Side-chain changes in a minibinder against an ArsR family regulator

A surface that mixes hydrophobic and charged side chains poses two problems at once: a binder has to cover the greasy parts without stranding the charges away from water. The helical site considered here, on an ArsR family transcriptional regulator from Actinomycetes, was such a surface. All structures and binding outcomes were computed predictions rather than measurements.

Target sequence: MVVDELPCEDEQTDLLFHALADATRRDIVRRVLVQEASVSALAAHYAMSFAAVQKHVAVLERAHLVVKQRRGREQIVHGHVDALRRAARLLAALEELWRGRADRMAAVLAELDPDGGTPPDAPAPPAAPDGVPA

Starting minibinder, 71 residues: SSEDEEIFEENLGDDYEKLRKVDPEKAERFREFALMMLKLSRGNPKLRKRVIKFLKAKADIEYLEAKIDSQ

This is the structural model for those sequences.
Amino acid sequence: MVVDELPCEDEQTDLLFHALADATRRDIVRRVLVQEASVSALAAHYAMSFAAVQKHVAVLERAHLVVKQRRGREQIVHGHVDALRRAARLLAALEELWRGRADRMAAVLAELDPDGGTPPDAPAPPAAPDGVPA
Amino acid sequence: SSEDEEIFEENLGDDYEKLRKVDPEKAERFREFALMMLKLSRGNPKLRKRVIKFLKAKADIEYLEAKIDSQ
């Protein structure tokens, strides 16, 4: 019996994978997990406007991947490992689901096709999380 | 298939090598999974593009997790 917990959390899961779909946002997370940084410092590092970096940080903050804290005139961005670990756990679960389908299909085919020719079409990949391009 | 491996190397080779430097076992599991997903997306270019973008994100997330775990 499958417990249907994921639909109740779909909005937060969608925010998480949306945030991680962009390579620049993943690099921002990598940096601030190692060492906190101001929005100004992040803008200086990327070939992007300050406003564009602020938008990336806002997306990350909504997903709980970072926390933004005012320090004087600066906004300091801190990385938050729990949301990243949750993303990794969700991806691992999806991977295991996919591997199980592929293994079952291969076993059935081995019993029906002794020559083991070209594998037939496998099931469609799982739907990408909301953080993968539409 | 050599086609799937060629696509993997062109699109995900750098991601694989980065992960391999931190966690070789995780990198090999990633490669196996990626080749499986590329095989499943044969003949559907739009799906294949989405699969590659997803795999790039997956590799980065796994790299970051592995880096955190190695501290």

Each candidate was made from, and compared with, the working design, meaning the best one so far. Residues belong to the binder unless assigned to the target.

The first candidate, Phe54Tyr, changed a helix 3 residue that rested against target Leu91. Its predicted effect was to reduce binding. Tyrosine kept that contact, but Lys58 lost its own with target Leu91. The added hydroxyl may have been poorly suited to hydrophobic surroundings.

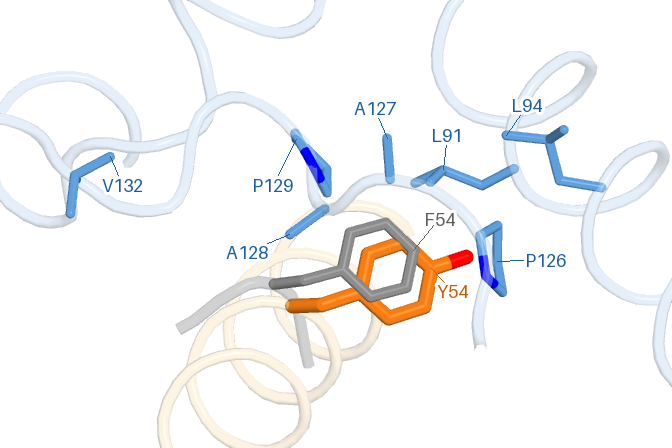
Phe54Tyr near target Leu91 and Leu94, with the old side chain gray, the new one orange and target residues blue. The close-ups each come from a single predicted structure, whose polar contacts are dashed; the discussion ignores those that don't recur across predictions.

Met36Glu replaced a helix 2 methionine that lay against target Trp98. The computed binding verdict was unfavorable. Glutamate paired with target Arg99, while Glu32 lost its salt bridge to that arginine. The change seemingly gave up hydrophobic contact merely to exchange one ion pair for another.

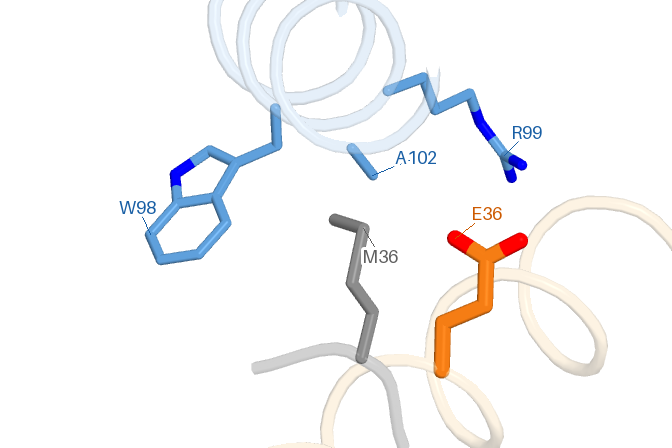
Met36Glu with target Trp98, Arg99 and Ala102.

Leu40Ile altered a helix 2 residue touching target Trp98 and Ala122. No effect on affinity was expected, and the change was not kept. Isoleucine only grazed target Ala102, but Met37 and Phe54 now reached target Trp98, perhaps compensating.

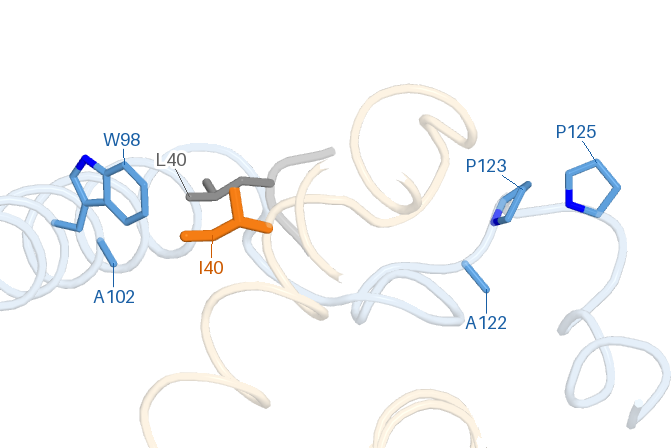
Leu40Ile with target Trp98, Ala102 and Ala122.

Phe33His, Arg50Glu and Tyr63Phe came together. Phe33, in helix 2, had touched target Glu95; in helix 3, Arg50 had touched target Ala134, and Tyr63 lacked a steady partner. The model indicated severely impaired binding. It found no reliable placement for the binder, so contacts could not explain the loss.

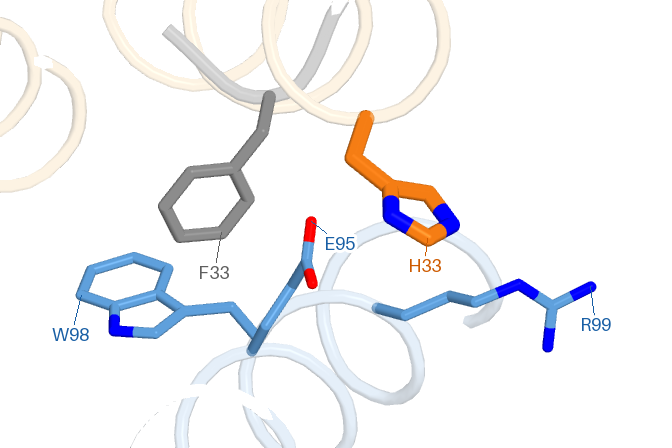
Phe33His with target Glu95, Trp98 and Arg99.

The next candidate combined Arg29Gln, Arg50Lys and Lys58His. Arg29, in helix 2, had formed a salt bridge with target Glu96 and a backbone hydrogen bond with target Arg99. Arg50 had touched target Ala134, while Lys58 lay against target Leu91 and paired with target Glu95. This candidate was predicted to bind far worse than the working design. Its position on the target was uncertain; removing two salt-bridging side chains was a plausible cause.

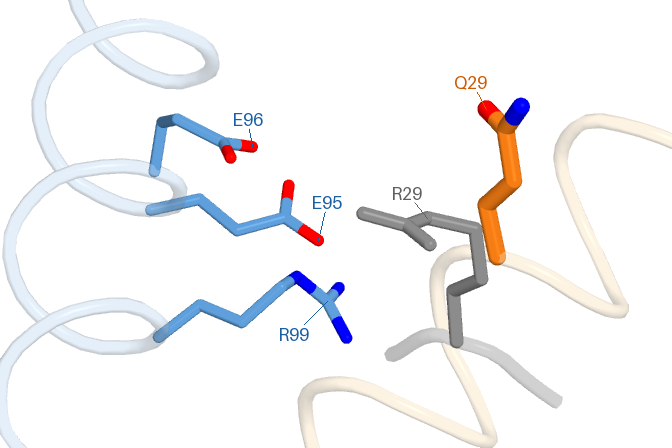
Arg29Gln with target Glu95, Glu96 and Arg99.

Glu65Leu replaced a helix 3 glutamate that sat against target Ala88. Its predicted effect was to improve binding, and the candidate became the working design. Leucine contacted target Leu84 and Arg85, although Ile61 lost target Ala87. A nonpolar side chain probably suited the target leucine and the arginine's hydrocarbon stem.

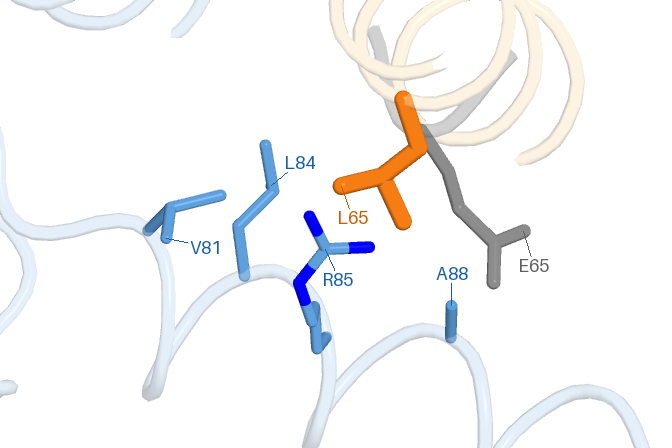
Glu65Leu with target Leu84, Arg85 and Ala88.

Leu40His changed a leucine that now rested on Pro125 in the target's tail. The computed binding verdict was neutral, and the working design stood. Histidine kept the proline contact. Phe33 gained target Arg99 and Phe54 gained target Val132, possibly offsetting the loss of the Glu32 salt bridge.

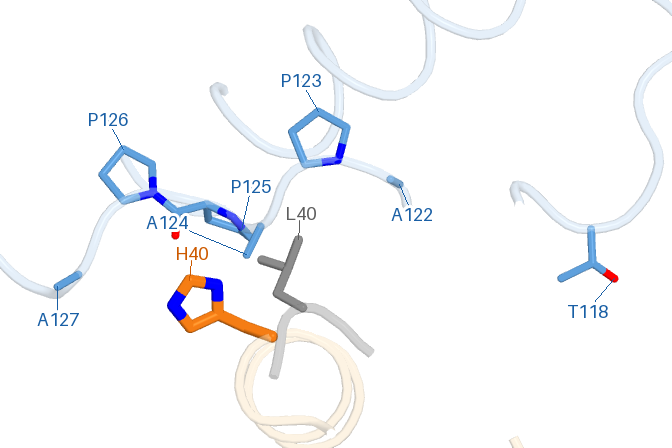
Leu40His with target Pro123, Ala124 and Pro125.

Glu32Leu, Phe54Ala and Asp69Tyr were applied jointly. Glu32 and Asp69 had paired with target Arg99 and Arg85, respectively, and Phe54 had touched target Leu91. The expected effect on affinity was strongly detrimental. No dependable arrangement of the complex emerged. Losing two ion pairs and an aromatic ring could account for this, but their shares were unresolved.

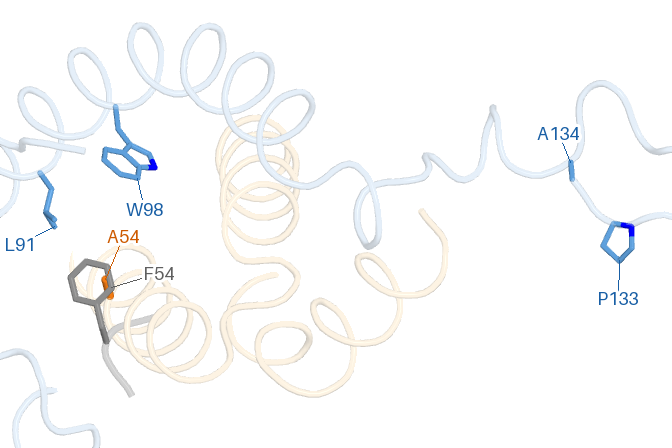
Phe54Ala with target Leu91 and Trp98.

Glu32Arg reversed the charge of the helix 2 partner of target Arg99. The model indicated impaired binding. The new arginine made no lasting target contact, although Phe33 gained one with target Arg99. The missing charge attraction was the likely cost.

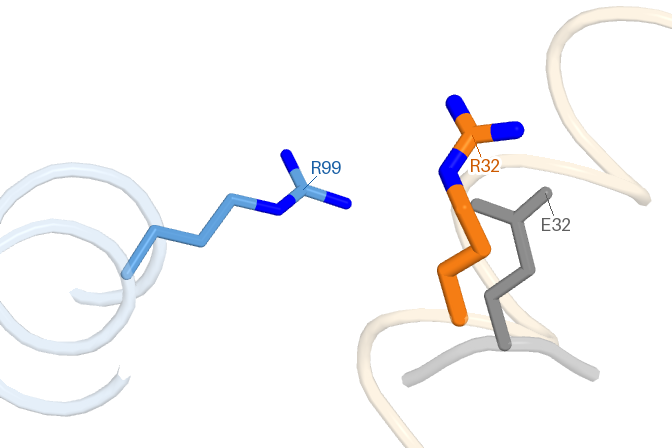
Glu32Arg with target Arg99.

Ala57Asp, Asp60Asn and Ile68Leu all fell in helix 3. Ala57 and Asp60 had touched target Arg26, the latter with a salt bridge, and Ile68 had touched target Leu33. Predicted binding was far worse than for the working design. The binder shifted: Asp57 met target Phe17, Asn60 touched target Arg26 without an ion pair, and Leu68 met target Leu33 and Val81. A carboxylate against a hydrophobic ring may have been costly, though it was not tested alone.

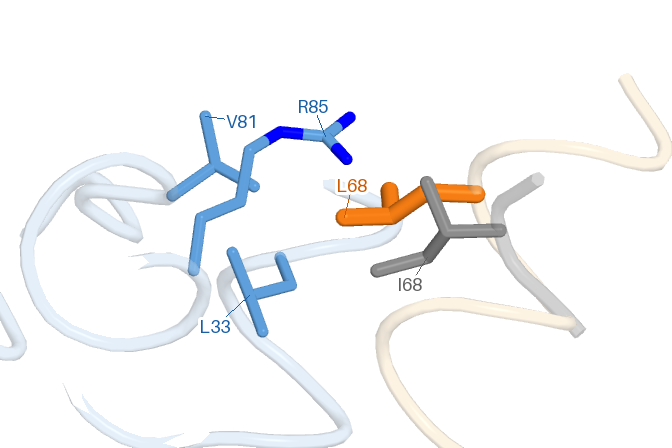
Ile68Leu with target Leu33, Val81 and Arg85.

Another candidate carried Leu19Phe, Asp60Leu and the reversion Leu65Glu. Leu19, in helix 1, had no steady target contact, Asp60 had paired with target Arg26, and Leu65 had touched target Leu84 and Arg85. Their predicted effect was to improve binding, and all three entered the working design. The binder repositioned, with Leu60 against target Arg26 and Arg30, Glu65 paired with target Arg85, and Phe54 reaching target Phe17. Phe19 still lacked a target partner, and Arg29 lost its backbone hydrogen bond. The new arrangement may explain why glutamate was now acceptable at position 65, but no single change could be credited.

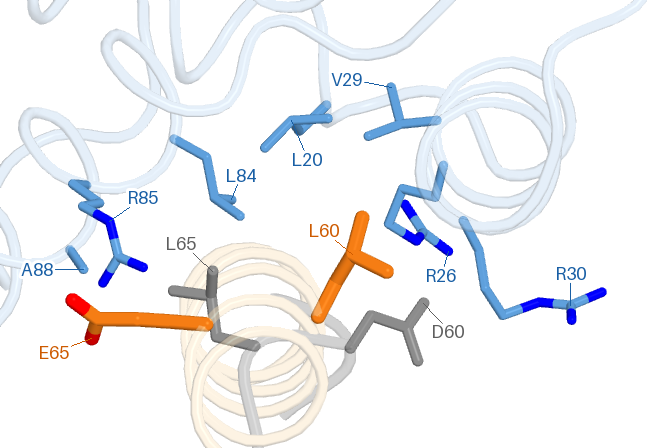
Leu65Glu and Asp60Leu with target Arg26, Arg30, Leu84 and Arg85.

Lys53Phe replaced a helix 3 lysine without a consistent target partner. The computed binding verdict was neutral, and lysine stayed. The ring only brushed target Phe17 and Ala21, probably burying too little surface to matter.

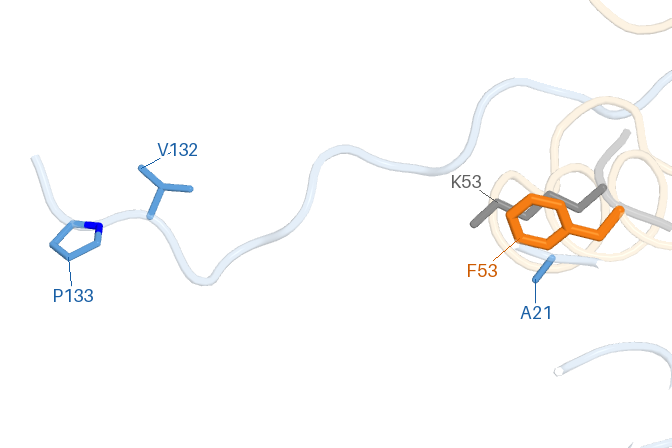
Lys53Phe with target Ala21, Val132 and Pro133.

Tyr63Glu changed a helix 3 tyrosine that scarcely reached target Arg30. The expected effect on affinity was beneficial, and the change was carried forward. Glutamate lay against that arginine and formed a salt bridge with it. In helix 1, Asp15 and Lys18 gained ion pairs with target Arg26 and Asp27, respectively; elsewhere, Val51 reached target Trp98. An acid probably complemented this basic patch better than tyrosine had.

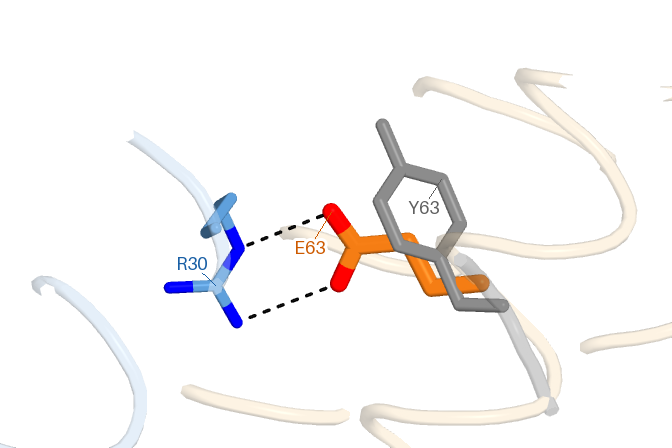
Tyr63Glu with target Arg30.

Leu40Phe enlarged a residue that by then touched target Ala102. The model indicated essentially unaltered binding, so leucine was retained. Phenylalanine added target Trp98, but Lys53 lost target Phe17 and Glu65 lost target Leu84 and Ala88. As with isoleucine and histidine, position 40 appeared tolerant.

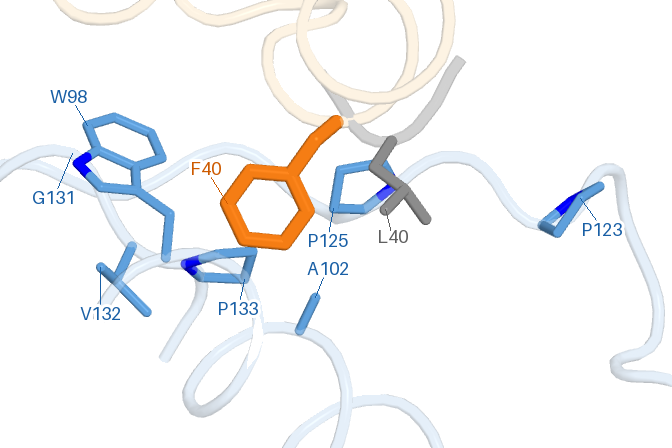
Leu40Phe with target Trp98 and Ala102.

Ala57Leu replaced a helix 3 alanine lying against target Leu20 and Leu91. The candidate was predicted to bind worse than the working design. Leucine kept both contacts and added target Leu16 and Phe17, yet the Asp15 and Lys18 salt bridges disappeared, as did the contact of Val51 with target Trp98. The extra bulk may have disturbed the fit elsewhere.

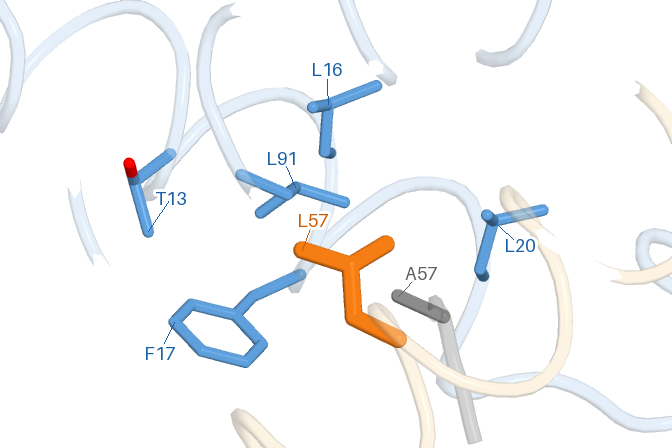
Ala57Leu with target Leu16, Phe17, Leu20 and Leu91.

Lys18Ala, Met37Leu and Glu63Tyr were combined. Lys18 had paired with target Asp27 while near the like charge of target Arg30, Met37 in helix 2 had touched target Trp98, and Glu63 had paired with target Arg30. Their predicted effect was to reduce binding greatly. Ala18 had no steady target contact, Leu37 kept the tryptophan, and Tyr63 touched the arginine without a salt bridge. The lost ion pairs were a plausible cause, even though Asp15 gained one with target Arg30.

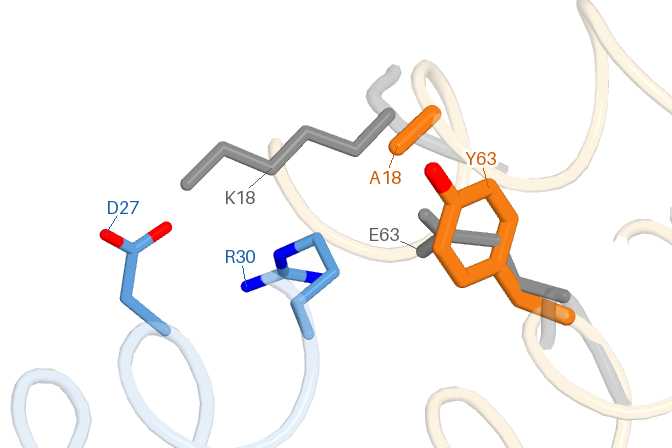
Lys18Ala and Glu63Tyr with target Asp27 and Arg30.

Lys18Ala was then made alone, removing the partner of target Asp27. The computed binding verdict was neutral, and the change was not kept. Alanine only grazed target Arg30; lost attraction and relieved repulsion may have cancelled. The preceding decline therefore probably involved Glu63Tyr, consistent with the earlier gain from glutamate, although Met37Leu was never isolated.

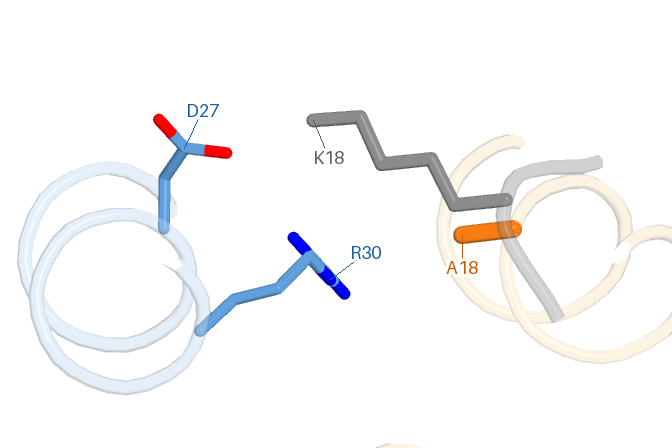
Lys18Ala with target Asp27 and Arg30.

Lys67Asn changed a helix 3 lysine in marginal contact with target Arg30 and Val34. No effect on affinity was expected, and the working design stood. Asparagine had no steady partner, Ile68 lost target Leu33, and Leu40 gained target Val3 and Met105. Position 67 seemed peripheral.

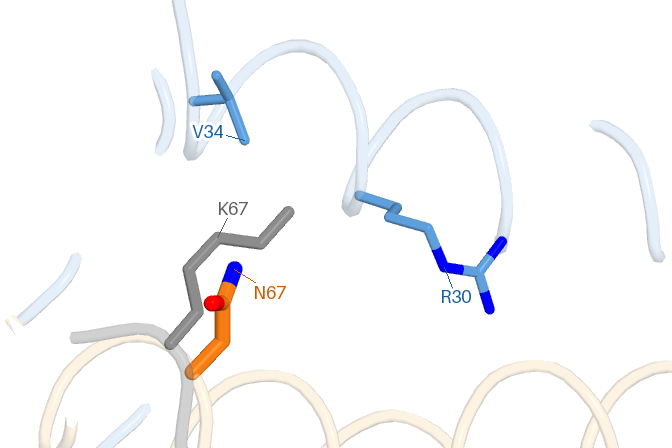
Lys67Asn with target Arg30 and Val34.

The best design overall was the Tyr63Glu candidate, which differed from the start by Leu19Phe, Asp60Leu and Tyr63Glu. It was predicted to bind far better than the starting design, with a confidently modelled interface.

Final sequence: SSEDEEIFEENLGDDYEKFRKVDPEKAERFREFALMMLKLSRGNPKLRKRVIKFLKAKALIEELEAKIDSQ

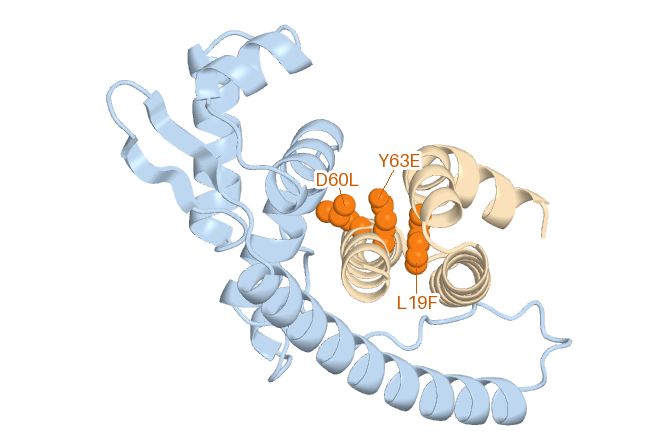
The final complex, with the target pale blue, the binder pale orange and side chains that differ from the start as orange spheres.

The predictions favored a hydrophobic face on helix 3. Phe54 met target Phe17, Leu91, Leu94 and Trp98, and a small Ala57 fitted against target Leu20 and Leu91. Leu60, Ile61, Leu64 and Ile68 extended this face across target Leu20, Val29, Leu33, Val81 and Leu84, although none was tested individually. Around it, the favored design placed complementary charges: Glu63, the best supported, against target Arg30, Glu65 and Asp69 against target Arg85, Lys58 against target Glu95, and Arg50 against target Glu9 and Asp14. Positions 18, 40, 53 and 67 tolerated the single changes tried. The predictions disfavored tyrosine at 54, leucine at 57, glutamate at 36, arginine at 32, and combinations that removed two salt-bridging side chains at once.